The binder covered a patch of a DUF5069 domain-containing protein from Leptospirillum where a loop, carrying both aromatic and acidic side chains, met neighbouring helices rich in charged residues. The binder itself was an 86-residue miniprotein. All structures and effects described here came from computational prediction and may not reflect what real proteins do.

Target sequence: MAHDRSGGKVGTTEVPGAAPFRPRNGRLRAGGLPWLARMIDKGRAFRSGTLGDYAFPCSMDLDLLRYLGMEPEAFLALLDLCPQEQTLLETLGIESRPSSEKSLWAEVFEVRHARLLNELDKEEQDERIGNTK

Starting binder sequence: MSEEERRLEEVDEKLEKFAKENEGGEEAVYDVYSAVAETDSPRAFVKRVSGVDEEDAKEILKILMEHPEEVVRNQAEFFYRKVFGN

Predicted starting complex, target first:
């Protein structure tokens, strides 16, 4: 009677997956913006049906999309038109935005989402030294 | 009062009632709500809520499925399905 317990705690659920999709880290910058690299990876995986257990759009994606001034569907359409990341960054106009504007947004974003970003950094570090479960 | 404010008040009232009626309910509501809002995978979600009673987590997620913000509703439904299979 494996699943009827009242009062049981939510535990880590083992979800084995083949060659699992893994997006780039949340603090990795593309065009000077955190999260954009991760959002690009998730968006492409969403379009190819390989997103697996990741969410798109999540709250962090929407925060970045609000800064970029676009809806999730528009971003996905742009990904389809720009298979190379550099072309995407140019089309988004990332390089034309003032560096101080991007830096301020990035600072606020990283403070707001620090808990998740730190967890993702730890996951990446653990995988590099072989501690990943 | 706007429609969105009215919907949020209803969700907040249900969350507050849950928190008062259940042992550890305030911590459970914080943990589940923040995990819905602040993670992008079931693995990260489960880590955040691993100490929360399973039945409590399910109930809080159901309340959040009525949230006025679409992303909160969608994330609550997504995590419920991925973690609990419904």

In the starting model, binder Asp40 formed salt bridges with target Arg38 and Lys42, while binder Phe78 lay against the target loop at Asp53, Tyr54 and Ala55. Each mutant was made from, and compared with, the best design up to that point, called the template.

Ala37Leu, in binder helix 2, improved the modelled interface. Alanine and leucine both made a backbone hydrogen bond with target Ser59, so the contacts did not explain the gain. Leucine offers more nonpolar surface, but it found no new partner on the target. This mutant became the template.

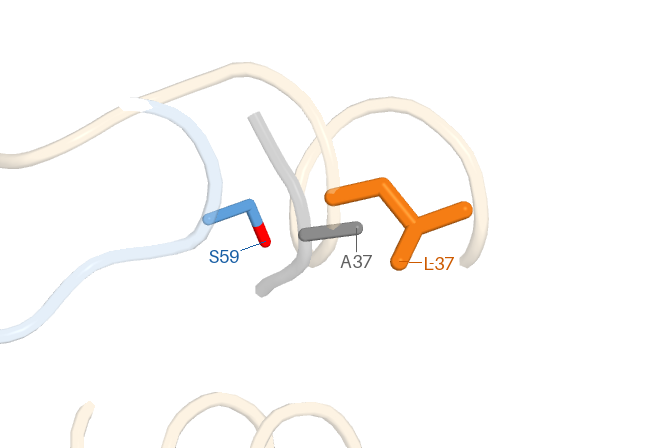
Ala37Leu beside target Ser59, with the old side chain in gray, the new one in orange and target residues in blue. Only one of the repeated predictions is pictured each time, with dashes for its possible hydrogen bonds; the text follows the consensus of the predictions, so the two can differ.

Arg43Tyr, in helix 3, was predicted to impair binding severely. The arginine had formed a salt bridge with target Glu123, despite lying near the like charge of target Arg22. With tyrosine, the binder could no longer be placed reliably on the target. A bulky, rigid ring may have been hard to accommodate among these charged residues, although so uncertain a model could not show the cause. The template kept its arginine.

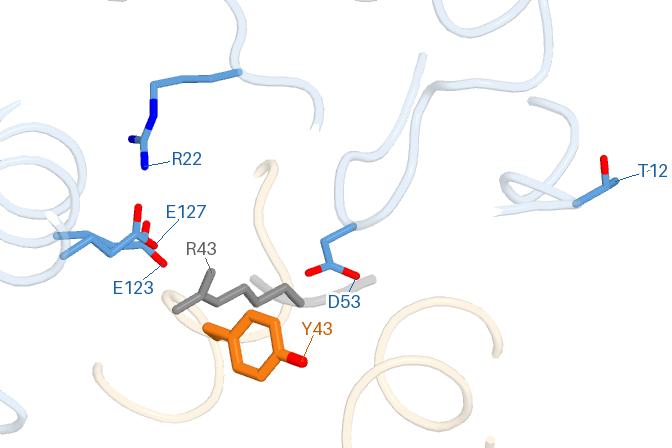
Arg43Tyr with target Thr12, Arg22, Asp53, Glu123 and Glu127.

With Phe84Trp, near the end of helix 5, predicted binding was weaker. Phe84 had touched target Val10 in the starting model, but it had no consistent partner in the template, and the larger tryptophan found none either. The contacts left the loss unexplained, and the mutation was dropped.

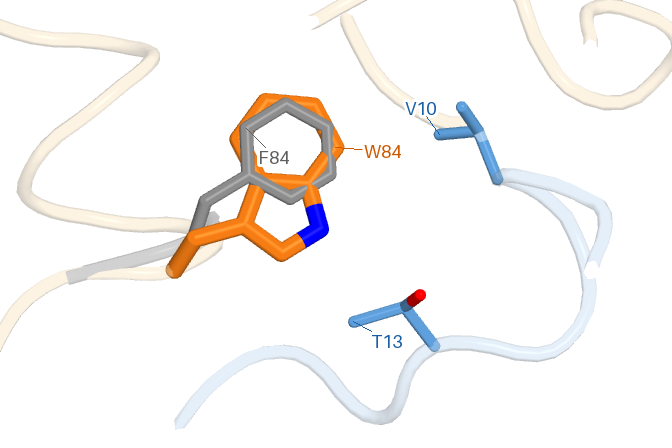
Phe84Trp near target Val10 and Thr13, with the old binder laid onto the new pose.

The Ala44Ser mutation in helix 3 improved the modelled interface greatly. Alanine had only grazed target Leu116, whereas serine also brushed Leu120 and Glu123. Elsewhere, binder Phe78 regained its packing against target Asp53, which had been present at the start but absent from the template. Serine adds a hydroxyl with little bulk, which may suit a spot where nonpolar and charged residues meet. Its contacts were light, however, so the benefit may have come from a subtle reseating of the binder. Ser44 joined Leu37 in the template.

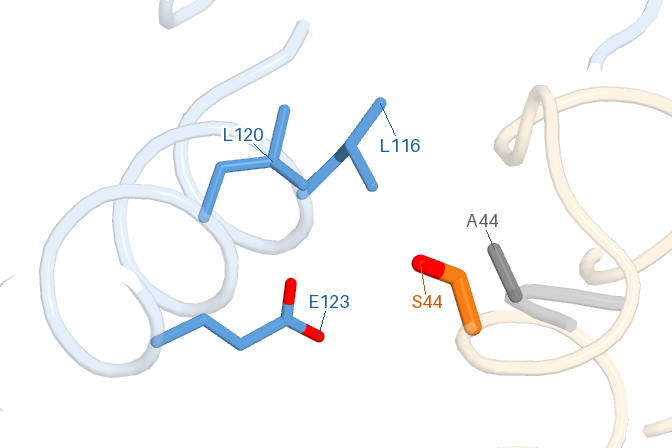
Ala44Ser with target Leu116, Leu120 and Glu123.

After Glu70Gln, in helix 5, the modelled interface deteriorated. Neither side chain made lasting contact with the target, yet the binder shifted its position. Replacing an acid with an amide removes a negative charge while preserving shape, so an indirect electrostatic effect was possible, though no contact demonstrated it. Glu70 was retained.

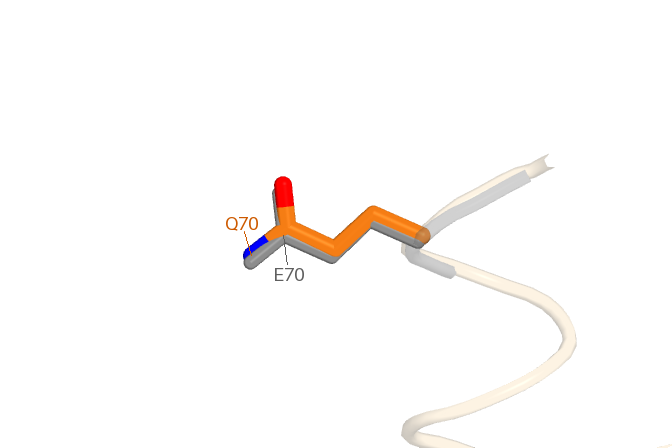
Glu70Gln, with the old binder laid onto the new pose and no target residue near enough to draw.

Arg43Lys was predicted to impair binding. Lysine still rested against target Glu123 but did not reproduce arginine's salt bridge. Further away, binder Lys82 gained a hydrogen bond to the backbone of target Gly52, while binder Phe78 lost its packing on Asp53. Preserving the positive charge was evidently not enough, and with changes at several places, the loss could not be pinned on the salt bridge. The template was unchanged.

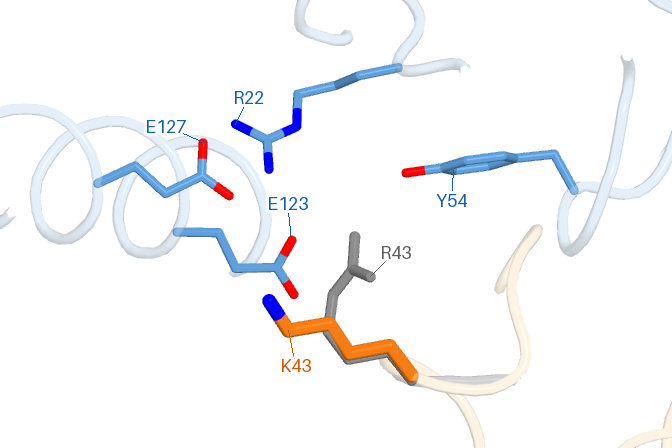
Arg43Lys with target Arg22, Tyr54, Glu123 and Glu127.

For Pro42Val, at the start of helix 3, predicted binding was much stronger. Proline had packed against target Asp53. Valine kept that packing and added a hydrogen bond between its backbone and that of Asp53, while binder Lys82 bonded to the backbone of target Gly52. Proline lacks the amide hydrogen that other residues can donate, so replacing it plausibly freed the main chain to pair with the target loop. Val42 was carried forward with Leu37 and Ser44.

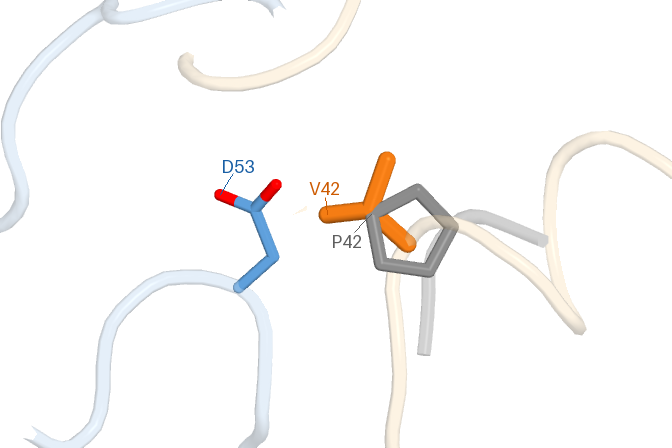
Pro42Val next to target Asp53.

Glu4Ala, in helix 1, left predicted binding essentially unchanged. Both residues stayed clear of the target, so removing this charge disturbed no contact. The template kept Glu4.

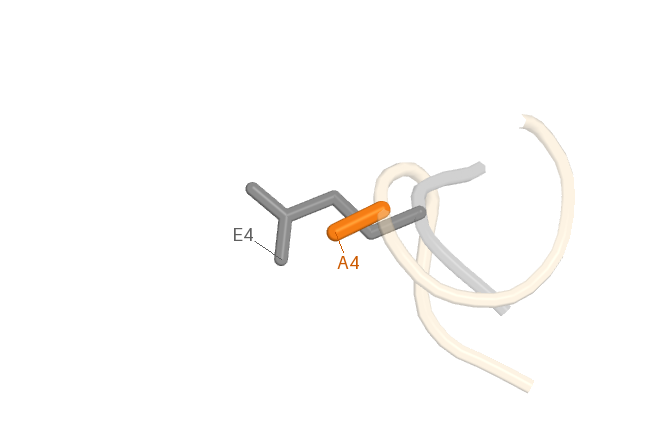
Glu4Ala, with no target residue near enough to draw.

The modelled interface neither improved nor deteriorated appreciably with Arg81Leu in helix 5. Although it sat beside binder Lys82, the arginine had no steady partner on the target, and leucine acquired none. Extra nonpolar surface offers little when it has nothing to pack against, and the mutation was not adopted.

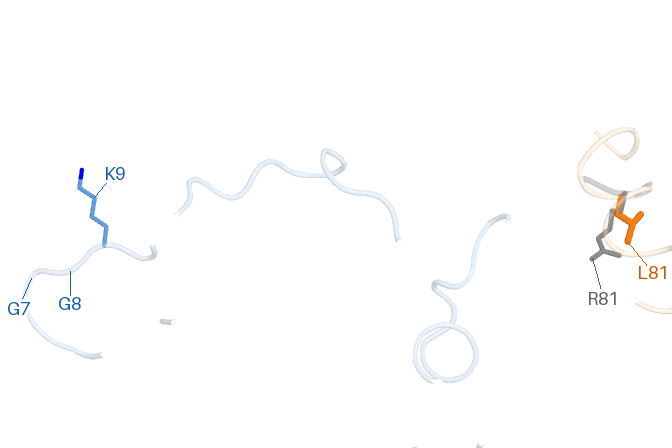
Arg81Leu near target Gly7, Gly8 and Lys9.

Arg43Gln made little difference to predicted binding. In the current template, arginine packed against target Glu123 and formed salt bridges with both Glu123 and Glu127, whereas glutamine only skimmed Glu123. Those bridges therefore appeared dispensable, perhaps because a neutral side chain also avoided repulsion from target Arg22. The tyrosine and lysine mutants had been made before Val42 was present, so they were not strictly comparable. Arg43 stayed.

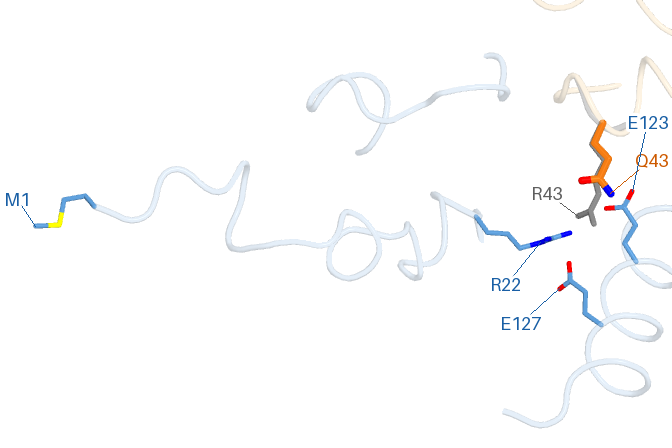
Arg43Gln with target Met1, Arg22, Glu123 and Glu127.

With Leu37Arg, the modelled interface held steady. The backbone hydrogen bond with target Ser59 survived the switch from a nonpolar side chain to a charged one, as might be expected of a main-chain contact. Leucine remained in the template.

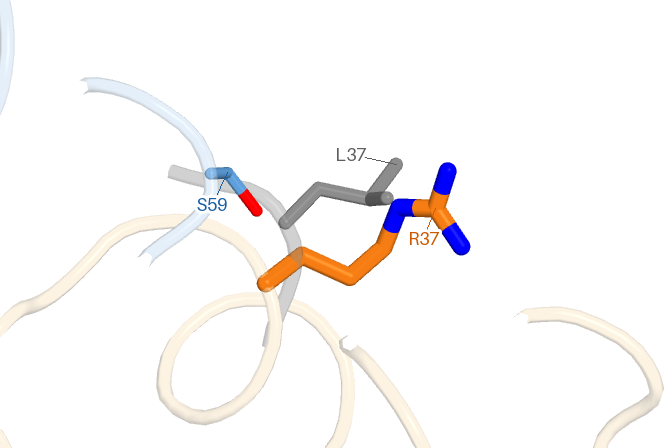
Leu37Arg beside target Ser59.

Gln75Met, in helix 5, was predicted to bind about as well as the template. Glutamine had packed against target Cys58, and methionine reached Ala55 as well. A flexible nonpolar chain is a reasonable match for these small residues, but the extra packing brought no clear advantage, and Gln75 was kept.

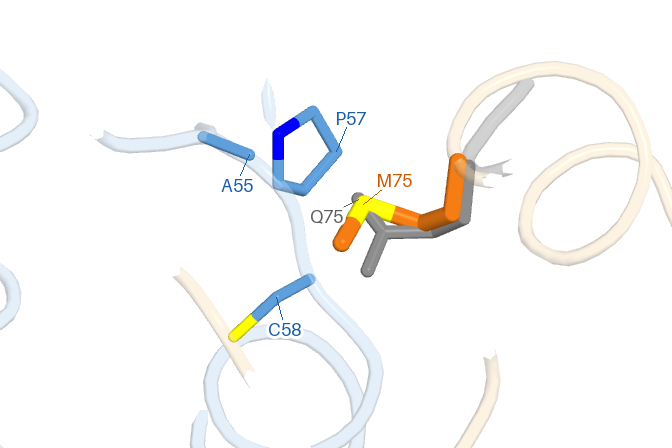
Gln75Met with target Ala55, Pro57 and Cys58.

Predicted binding was similarly unmoved by Arg43Asn. The short amide traded arginine's salt bridges with target Glu123 and Glu127 for a hydrogen bond to Glu123. Together with the glutamine mutant, this suggested that a modest, neutral polar side chain sufficed in this template. It was no better than arginine and was set aside.

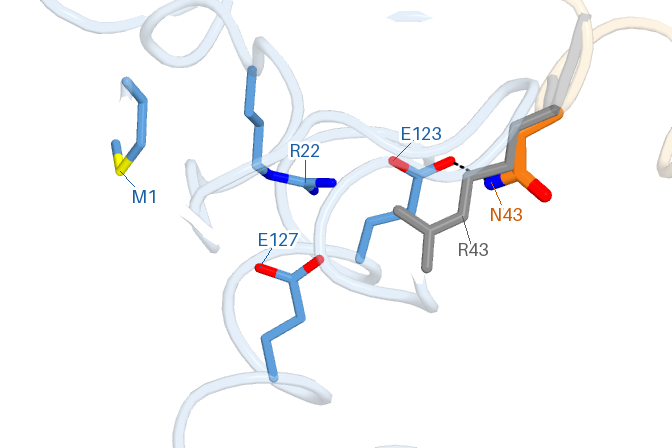
Arg43Asn with target Met1, Arg22, Glu123 and Glu127.

Leu37Glu had no appreciable effect on the modelled interface. Once again, the backbone bond with target Ser59 persisted. Leucine, arginine and glutamate had performed alike, so the earlier gain over alanine was unlikely to reflect hydrophobicity alone. A longer side chain may have helped, though the contacts did not show how. Leu37 stayed.

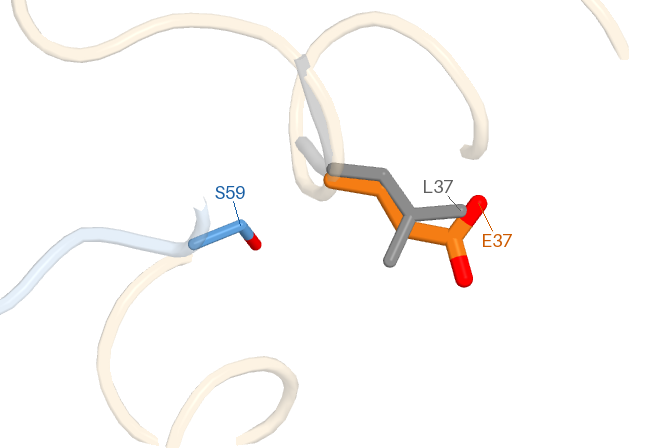
Leu37Glu beside target Ser59.

Ser41Asn, in the loop between helices 2 and 3, left predicted binding about where it was. Asparagine packed against target Tyr54 as serine had. Binder Arg43 lost its salt bridge with target Glu127, further evidence that this bridge contributed little. The template retained Ser41.

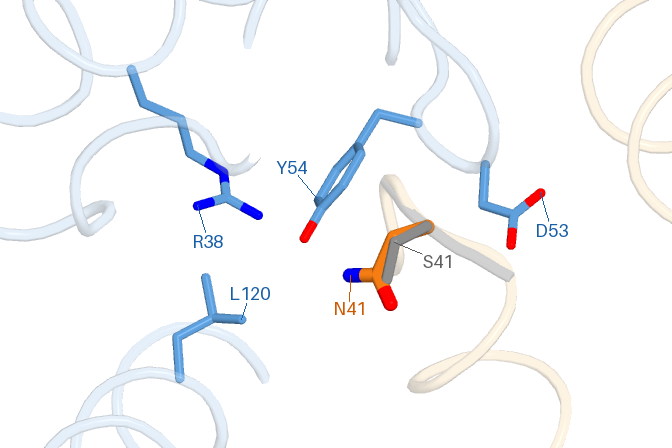
Ser41Asn with target Arg38, Asp53, Tyr54 and Leu120.

Asp56Ser, in helix 4, was predicted neither to improve nor to impair binding. Neither residue engaged the target, so the lost charge had no partner to miss. This mutation was not kept.

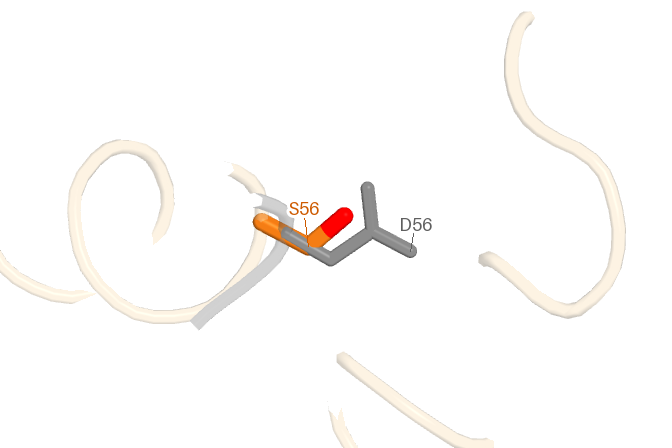
Asp56Ser, with no target residue near enough to draw.

The best design overall combined Ala37Leu, Pro42Val and Ala44Ser. Its predicted binding was much stronger than that of the starting binder, and its interface was modelled with confidence.

Final binder sequence: MSEEERRLEEVDEKLEKFAKENEGGEEAVYDVYSAVLETDSVRSFVKRVSGVDEEDAKEILKILMEHPEEVVRNQAEFFYRKVFGN

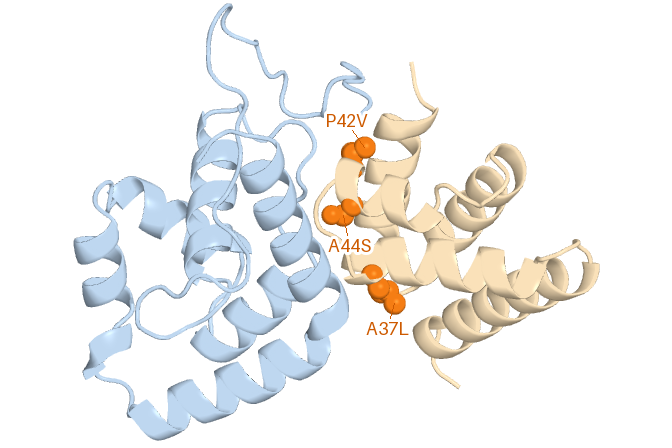
The final complex, with the target in pale blue, the binder in pale orange and the side chains that differed from the start as orange spheres.

The predictions favored a binder that met the target's loop with both backbone and side chains. The largest gains came from valine in place of proline at binder position 42, which paired with the backbone of target Asp53, and from a small polar serine at position 44, near target Leu116, Leu120 and Glu123. Binder Asp40 supplied an acid for target Arg38 and Lys42, packed on Trp35 and Cys58, and bonded to the Ala55 backbone. From helix 5, nonpolar Val71 covered target Cys58 and Leu62, aromatic Phe78 lay along Asp53 to Ala55, and basic Lys82 engaged Gly52 and Asp53. Binder Glu38, Lys47 and Arg48 complemented the charges of target Arg115, Glu123 and Glu119, respectively. Apart from positions 42 and 44, these residues were never mutated, so their importance was inferred from contacts alone.

Other binder positions were more permissive in the models. Position 37 bonded to target Ser59 through its backbone and accepted leucine, arginine or glutamate. Position 41 took serine or asparagine, position 43 arginine or a neutral amide, and position 75 glutamine or methionine. The predictions disfavored proline at 42, alanine at 37 and 44, and tyrosine or lysine at 43. They also disfavored glutamine at 70 and tryptophan at 84, even though neither held a steady contact with the target.